# Side-chain replacements in a minibinder against a Salinibacter integrase

The target is a tyrosine-type recombinase/integrase from Salinibacter, possibly a single domain of the protein. Its site combines an acidic helical face with neighbouring strands and loops. All structures here are predictions, and every binding outcome is computed from their interfaces rather than measured.

Target sequence: MGNDGTHSRPQPGASDETGLRDQAIILTTIHAALRRSEIAAVAVEDVRPLGRYWILEVNPEGTGEEYVRIPDQVVSVIDNVKDQFGLTAGPLWRSMSNRNRGEPLSADAIYTIVRRAGTAAGVGSITIDTLRRTGLRLAADGGASLSQIQAHGRFGNSAAAAQVHDPKTTGGSLRDSAAVHTDFNVSEVLRGV

Starting binder, 63 residues: MEEYEGYTFEEMIEILKELVANKEDRKARKEGRKVLRALVAKYQDSDDPEIHKQLYELWEKLQ

In silico complex, binder last:
């Protein structure tokens, strides 16, 4: 007999900042197909316009790509985090605990946040790689080619990208997944985190 | 949420410049980010590199 009669999601009021941050972490990871090694380094400076698109700069891996396109939805939630928490520079993901408020989250802390969100949403333990693969599968289902998946996911070889690219489509590109966006959740964005 | 759809490019740019000038006010900074997102979306299909350069420079100043 455990203490399982309580909702596991944060209450609005006192945890609004934490819920907003955690949603942004999850959506950014999904739509930029981030690896664990990349997520903690995401900074205010890394989300910027480039030509006709918004991009997120990421560490080079495999293919040598240093940035990925991200949809306006992701930029909007990141801007909300910047506005709500007064961020002007440096890492986006910050502790909101009374003890460590304002300190950048470690990758392990972000891992814990994501795992807790998955458990709270009833989908079991999930990882950063779960979110990354979800974003890549959404793009593939939306019609992204194998080469686009390889570039976006920064795969060093096409065999790895092919594994994610198959199976079937769902909607359009990441930007064209609007129907998924309105109520998208890896289980309702992990049940409102 | 497209509250700026009736505005010309120049009008939105002037609004953004004023918000950037007042960016120490968090409300002005928040609105500036909103105007910038609207500008990027509205001019996404433009081939004019001066528009994209100007938007990047204003983004940089808004930080």
């Amino acid at each position: 007999m455990g203490n399982d009669g309580t909702h596991s999601r944060p209450q609005p009021g006192a945890s609004d900042e934490t819920g907003l941050r955690d949603q942004a972490i999850i959506l950014t990871t999904i739509h930029a197909a981030l690896r664990r090694s990349e997520i903690a380094a995401v900074a205010v400076e890394d989300v910027r316009p480039l030509g006709r698109y918004w991009i997120l700069e990421v560490n080079p891996e495999g293919t040598g790509e240093e940035y990925v396109r991200i949809p306006d939805q992701v930029v909007s939630v990141i801007d909300n985090v910047k506005d709500q928490f007064g961020l002007t520079a440096g890492p986006l993901w910050r502790s909101m605990s009374n003890r460590n408020r304002g300190e950048p989250l470690s990758a392990d802390a972000i891992y814990t946040i994501v795992r807790r969100a998955g458990t709270a949403a009833g989908v079991g333990s999930i990882t950063i790689d779960t979110l990354r693969r979800t974003g890549l599968r959404l793009a593939a289902d939306g019609g992204a080619s194998l080469s686009q998946i390889q570039a976006h996911g920064r795969f060093g070889n096409s065999a790895a990208a092919a594994q994610v690219h198959d199976p079937k489509t769902t909607g359009g590109s990441l930007r064209d997944s609007a129907a998924v966006h309105t109520d998208f959740n890896v289980s309702e964005v992990l049940r409102g985190v | 949420m497209e509250e700026y759809e009736g505005y010309t490019f120049e009008e939105m740019i002037e609004i953004l410049k004023e918000l950037v000038a007042n960016k120490e006010d968090r409300k002005a900074r928040k609105e500036g980010r909103k105007v910038l997102r609207a500008l990027v979306a509205k001019y996404q299909d433009s081939d004019d590199p001066e528009i994209h350069k100007q938007l990047y420079e204003l983004w940089e100043k808004l930080q």

The target's helical face includes D72, V75, S76, D79, K82 and D83; its strands contribute V47, R48, P49 and W54, and a loop supplies G51 and R52. Each mutant is built from and compared with the current lead, initially the starting binder. All replacements are in the binder.

## 1. R29Y+K30R+R33H

R29Y+K30R+R33H is predicted to diminish binding sharply. On the lead's second helix, R29 grazes target T88, K30 rests against target D83, and R33 forms a salt bridge with that aspartate. The mutant cannot be placed reliably. Histidine is shorter than arginine and mostly uncharged, so losing the bridge is a plausible cause, though no replacement is tested alone.

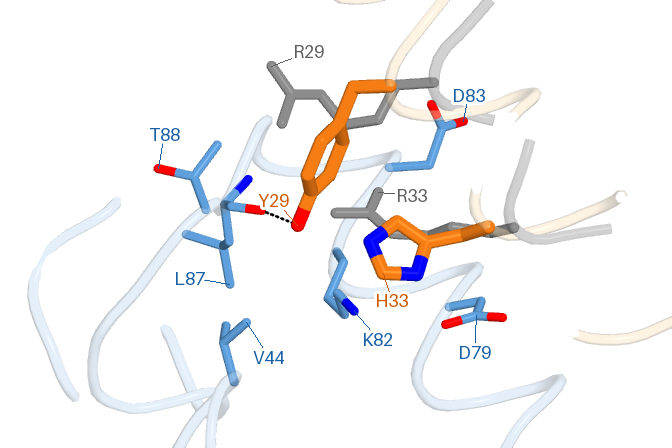
R33H and R29Y near target D79, K82, D83 and T88, with old side chains gray, new ones orange and target residues blue. Throughout, dashed lines are the polar contacts of just the one model drawn; a bond that most other predictions lack is treated as absent in the text.

## 2. L36M+R37E

With L36M+R37E, predicted binding is much weaker. In the lead's second helix, L36 lies against target W54, while R37 covers target V75 and S76 and pairs with D79. No dependable complex emerges for the mutant. Methionine remains hydrophobic, but glutamate would bring a negative charge to an acidic surface, making it the likelier culprit.

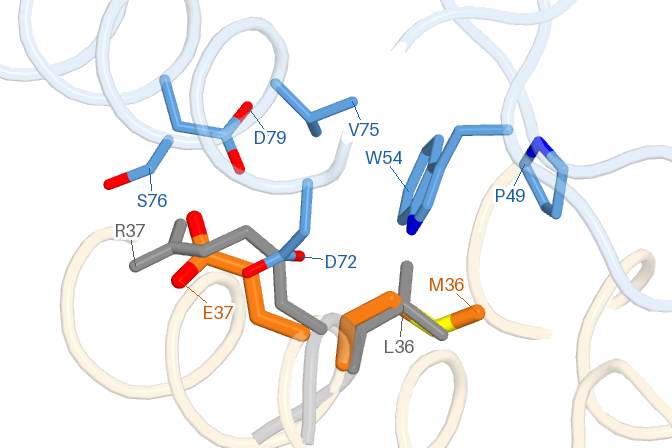
R37E and L36M, overlaid on the earlier pose, near target W54, V75, S76 and D79.

## 3. R33M+W59R

R33M+W59R greatly weakens predicted binding and leaves the binder's placement uncertain. Methionine cannot reproduce R33's salt bridge to target D83. On the third helix, W59 spreads over target E45, V47, R48, P49 and W54 and hydrogen-bonds to the V47 backbone; arginine would remove that broad ring and add a positive charge near R48. Either change could be responsible.

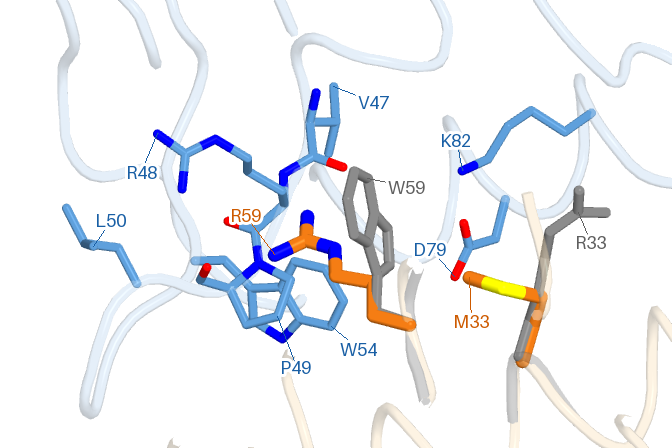
W59R and R33M, overlaid on the earlier pose, near target R48, P49, W54 and D79.

## 4. R26K+Y56K

Predicted binding is weaker for R26K+Y56K, which has no trustworthy pose. Both original residues are peripheral: R26, in the second helix, skims target D83 through G86, and Y56, in the third, skims target R48 and P49. Lysine might be repelled by R48, but such light contacts do not readily explain the loss.

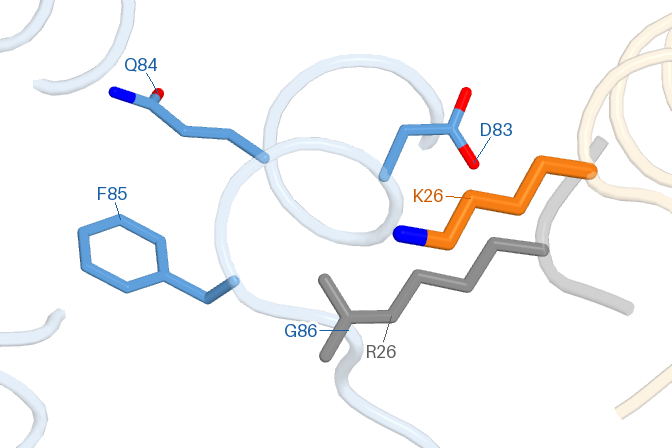
R26K beside target D83, Q84, F85 and G86.

## 5. Y43H+H52Y

Y43H+H52Y is predicted to boost binding and becomes the current lead. Binder Y43, in the second helix, has no lasting contact, whereas H43 brushes target R52. In the third helix, Y52 lies against target G51 as the histidine did. A larger ring may cover the exposed glycine backbone better, but the contacts change too little to assign credit.

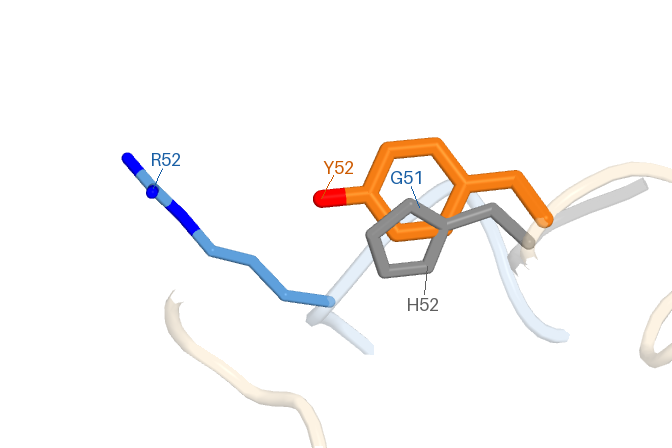
H52Y beside target G51 and R52.

## 6. Q44E+D45V

Q44E+D45V leaves predicted binding essentially unchanged, and the lead is retained. In the binder's loop, Q44 hydrogen-bonds through its backbone to target R52, and E44 loses that link. However, V45 settles against target G51 and R52, where D45 made no regular contact, and the backbone of binder A41 now bonds to R52. The gains may offset the loss.

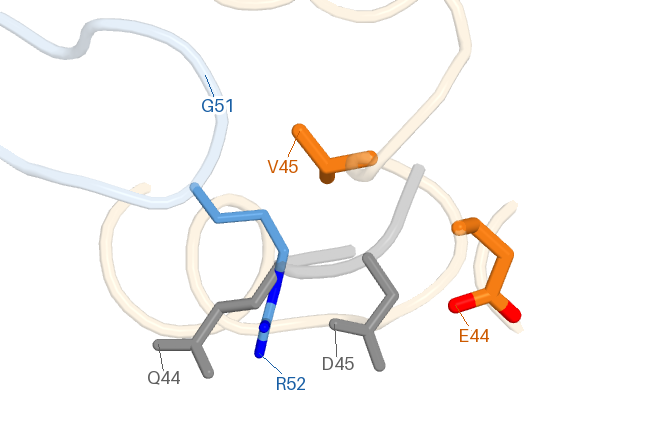
D45V and Q44E near target G51 and R52, with the old binder overlaid on the new pose.

## 7. R29L+Y56E

For R29L+Y56E, predicted binding is about the same, so neither replacement is kept. L29 gives up a faint contact with target T88. Whereas Y56 leans on target R48, E56 meets target P49 and L50 and hydrogen-bonds to the G51 backbone. Binder Y52 gains contact with target R52, while binder W59 leaves target E45 and V47, suggesting an even trade.

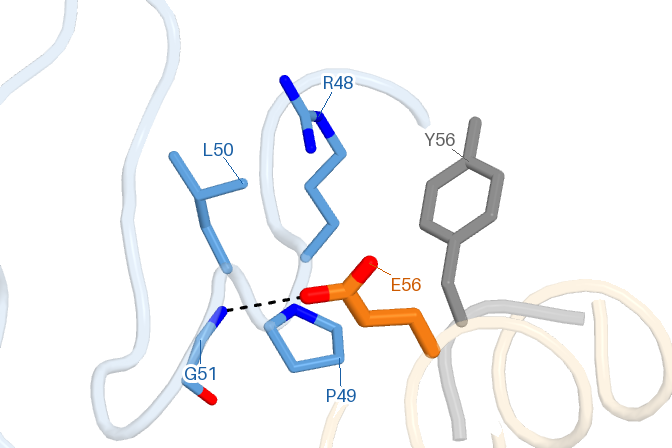
Y56E among target R48, P49, L50 and G51.

## 8. R33Q+R37H

R33Q+R37H is predicted to diminish binding substantially. Q33 hydrogen-bonds to target D83 and H37 to target D79, each replacing a salt bridge. H37 also reaches target W54 and D72, and binder K30 gains a bridge to D83 and a hydrogen bond to target N80. These additions apparently cannot compensate, which suggests that the acidic helix favors arginine over neutral polar groups at one or both positions.

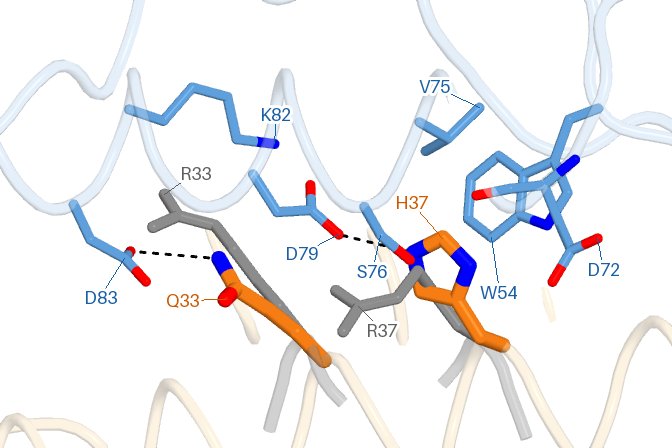
R37H and R33Q near target W54, D72, D79 and D83.

## 9. R37N+Q63T

Far weaker binding is predicted for R37N+Q63T, and its docking is unresolved. The binder's terminal Q63 only grazes target V44, K82 and T88. R37 is more deeply engaged, and short, neutral asparagine cannot supply its salt bridge to target D79, so that replacement probably matters more.

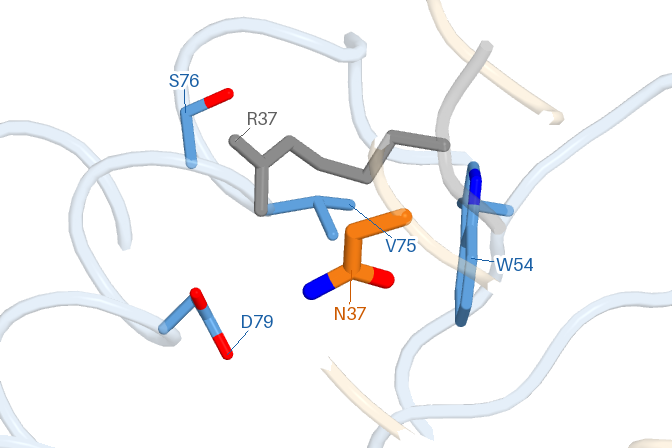
R37N near target W54, V75, S76 and D79.

## 10. R26Y+K30H+R37K

R26Y+K30H+R37K lowers predicted binding markedly, with no credible complex. In the lead, R26 hydrogen-bonds to the backbone of target D83, K30 lies against the same residue, and R37 bridges to target D79. Lysine preserves the charge at 37 but lacks arginine's flat, multiply hydrogen-bonding tip. That may matter, although the two changes near D83 could also account for the result.

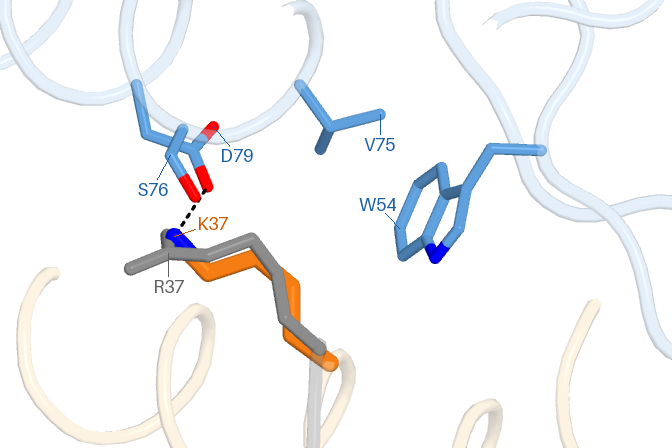
R37K near target W54, V75, S76 and D79.

## 11. G32A+V40Y

Predicted binding is stronger with G32A+V40Y, which takes over as the current lead. Both positions are in the second helix. V40 contacts target R52, Y53 and W54; Y40 keeps W54 and extends to P49, both good partners for an aromatic ring. Position 32 stays off the interface, though alanine may steady the helix.

Elsewhere, the backbone of binder S46 bonds to target R52, and binder Y52 and Y56 gain contact with target R52 and P49, respectively. Binder L36 draws back from target W54, and binder W59 loses target E45 and its hydrogen bond to V47. The benefit may lie in this overall reseating.

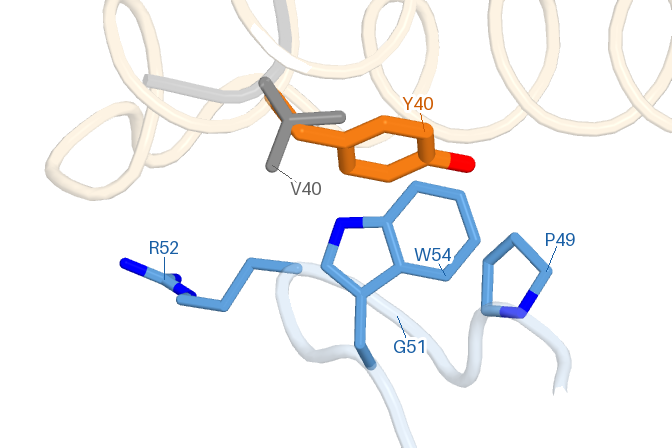
V40Y near target P49, R52 and W54, with the old binder overlaid on the new pose.

## 12. R29K+L36I+E60K

R29K+L36I+E60K is predicted to boost binding, and all three replacements enter the current lead. L36 now only skims target W54, whereas I36 sits firmly against it, perhaps because its branched shape suits the adjusted interface. K29 brushes target T88 as arginine did, and third-helix position 60 makes no consistent contact with either side chain. The hydrophobic contact is the clearest change, but its effect is not isolated.

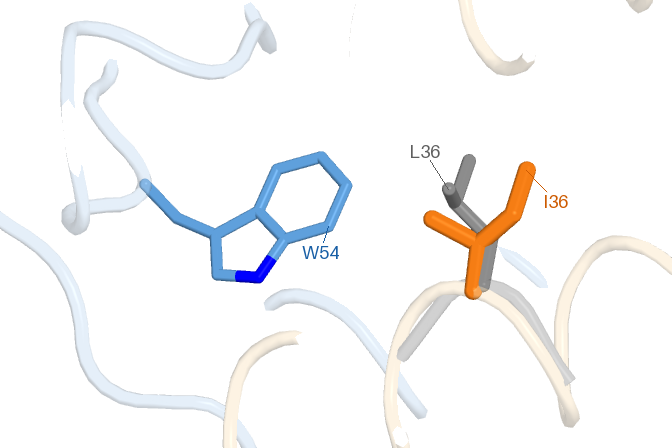
L36I beside target W54.

## 13. S46N+Y52G+Q63N

Predicted binding falls steeply with S46N+Y52G+Q63N. Glycine removes the ring that covers target G51 and R52 and may loosen the third helix. In the binder's loop, N46 loses the backbone hydrogen bond to target R52, while terminal N63 still grazes target K82. New contacts from binder H43 and D47 to target R52, and from binder Q44 to target Y53, seem insufficient to compensate.

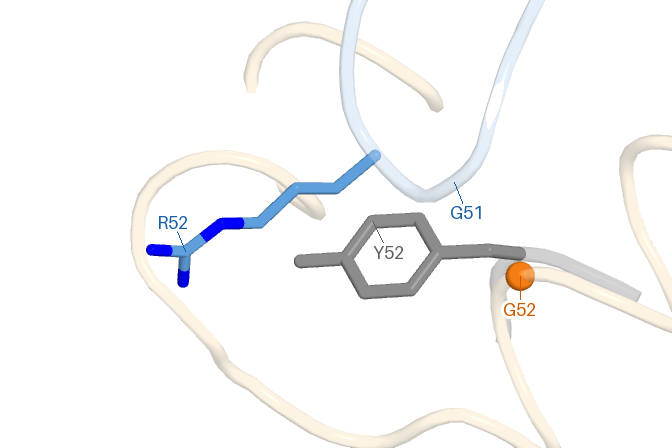
Y52G beside target G51 and R52.

## 14. Y40E+Y52W

Y40E+Y52W yields much weaker predicted binding and no reliable pose. Binder Y40 contacts target P49, R52 and W54, and binder Y52 contacts target G51 and R52. Glutamate would put a charge against nonpolar rings, while tryptophan may be too bulky for the loop. Their effects cannot be separated.

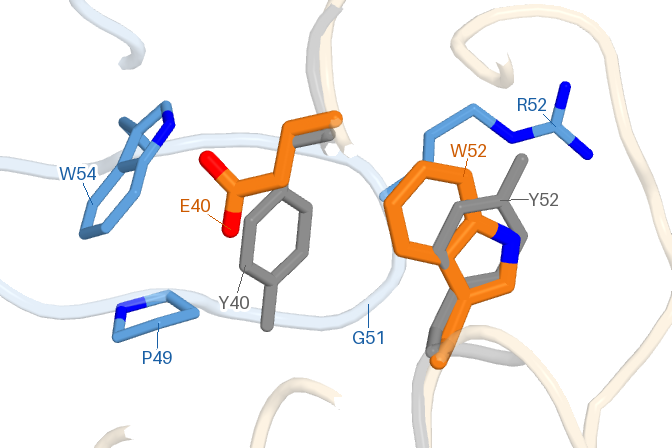
Y52W and Y40E, overlaid on the earlier pose, near target P49, G51, R52 and W54.

## 15. R33E+R37A

R33E+R37A is predicted to diminish binding severely, and the model finds no convincing placement. In the current lead, R33 bridges to target D83, and R37 to both D72 and D79. Alanine cannot make such bridges, and glutamate would face the target's aspartates. Any attraction to nearby target K82 appears inadequate.

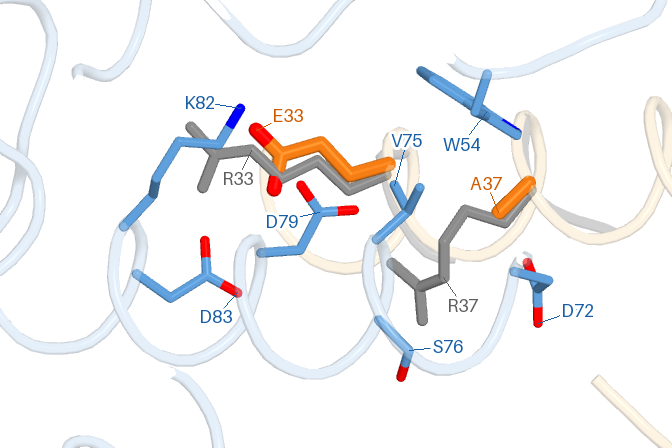
R37A and R33E, overlaid on the earlier pose, near target D72, D79, K82 and D83.

## 16. R26K+E31K+Y40M

With R26K+E31K+Y40M, predicted binding is far weaker and the pose is indeterminate. Second-helix E31 has no regular target partner. Lysine may not preserve R26's hydrogen bond to the backbone of target D83, and flexible methionine lacks the flat face that Y40 presents to target P49, R52 and W54. Either could contribute.

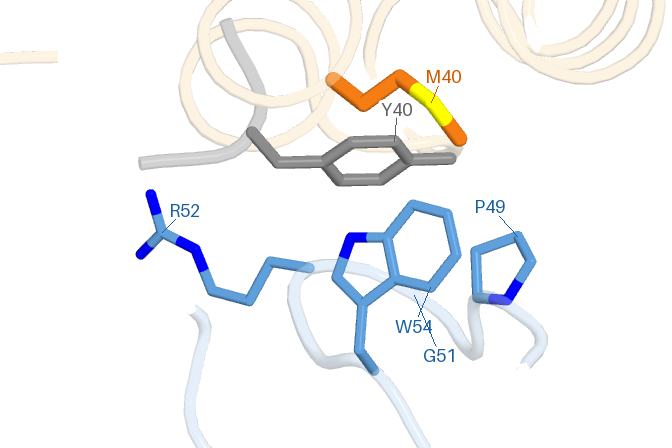
Y40M near target P49, G51, R52 and W54.

## 17. R33K+Y40F+Q44W

R33K+Y40F+Q44W causes a large drop in predicted binding. K33 retains the salt bridge to target D83 but lies less closely against K82 and D83. F40 keeps the tyrosine's partners despite lacking its hydroxyl. W44 merely brushes target R52, the backbone bonds from binder positions 44 and 46 disappear, and binder K30 leaves target D83. Loosening at both ends of the site may explain the drop.

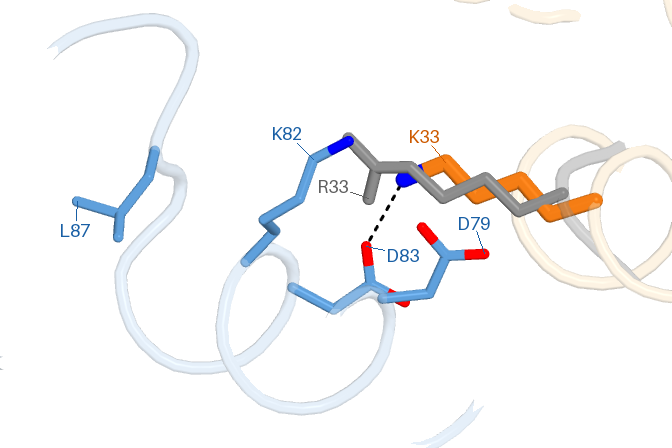
R33K near target D79, K82, D83 and L87.

## 18. R33Y+Y40Q+Y56F

Binding is predicted to be much weaker for R33Y+Y40Q+Y56F, whose position on the target remains uncertain. Tyrosine removes the charge that pairs with target D83, and glutamine removes the ring beside target P49 and W54. F56 could plausibly keep Y56's contact with P49, so the other two replacements are the stronger suspects.

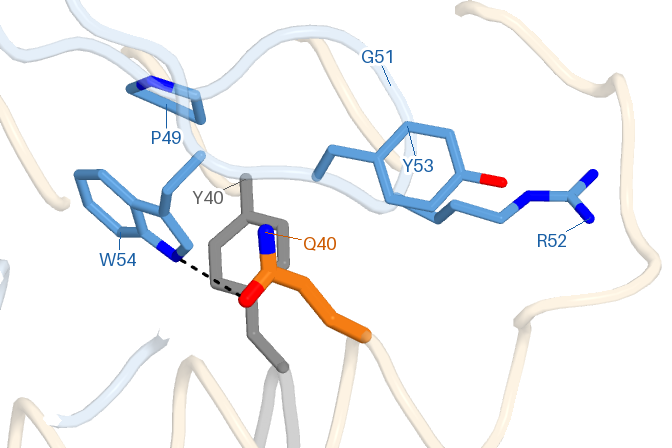
Y40Q near target P49, R52, Y53 and W54.

## Final design and site preferences

The best design is mutant 12, which accumulates R29K+G32A+L36I+V40Y+Y43H+H52Y+E60K. Its interface is modelled with confidence, and its predicted binding is much stronger than that of the starting binder.

Final sequence: MEEYEGYTFEEMIEILKELVANKEDRKAKKEARKVIRALYAKHQDSDDPEIYKQLYELWKKLQ

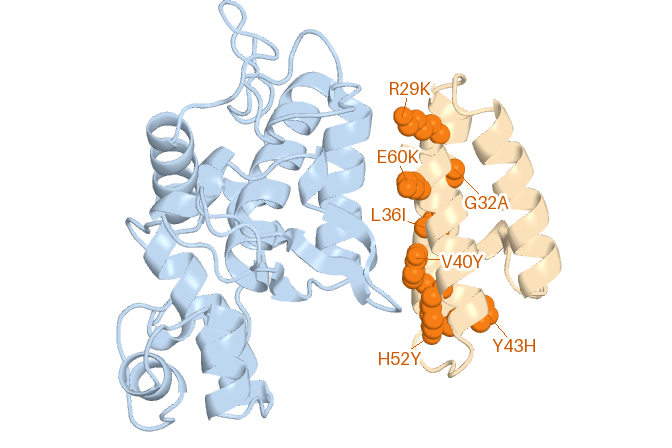
The final complex, with the target pale blue, the binder pale orange and side chains that differ from the start as orange spheres.

Along the target's acidic helix, the predictions favor arginine at binder positions 33 and 37, pairing with D83 and with D72 and D79, respectively. Binder R26 and K30 add support around target D83. Every mutant altering 33 or 37 has much weaker predicted binding, even with lysine, although each also carries other replacements.

Over target P49 and W54, the predictions favor hydrophobic and aromatic side chains: binder I36, Y40 and W59, with Y56 at the edge. At the target's G51 and R52 loop, they favor tyrosine at binder position 52 and backbone hydrogen bonds from the binder's loop, here through Q44 and S46. Positions 29, 44, 45 and 56 tolerate some variation. The changes to avoid, on this computed evidence, are neutral or acidic residues in place of the two central arginines, loss of the rings at 40, 52 or 59, and loop changes that release target R52 without a compensating hydrogen bond.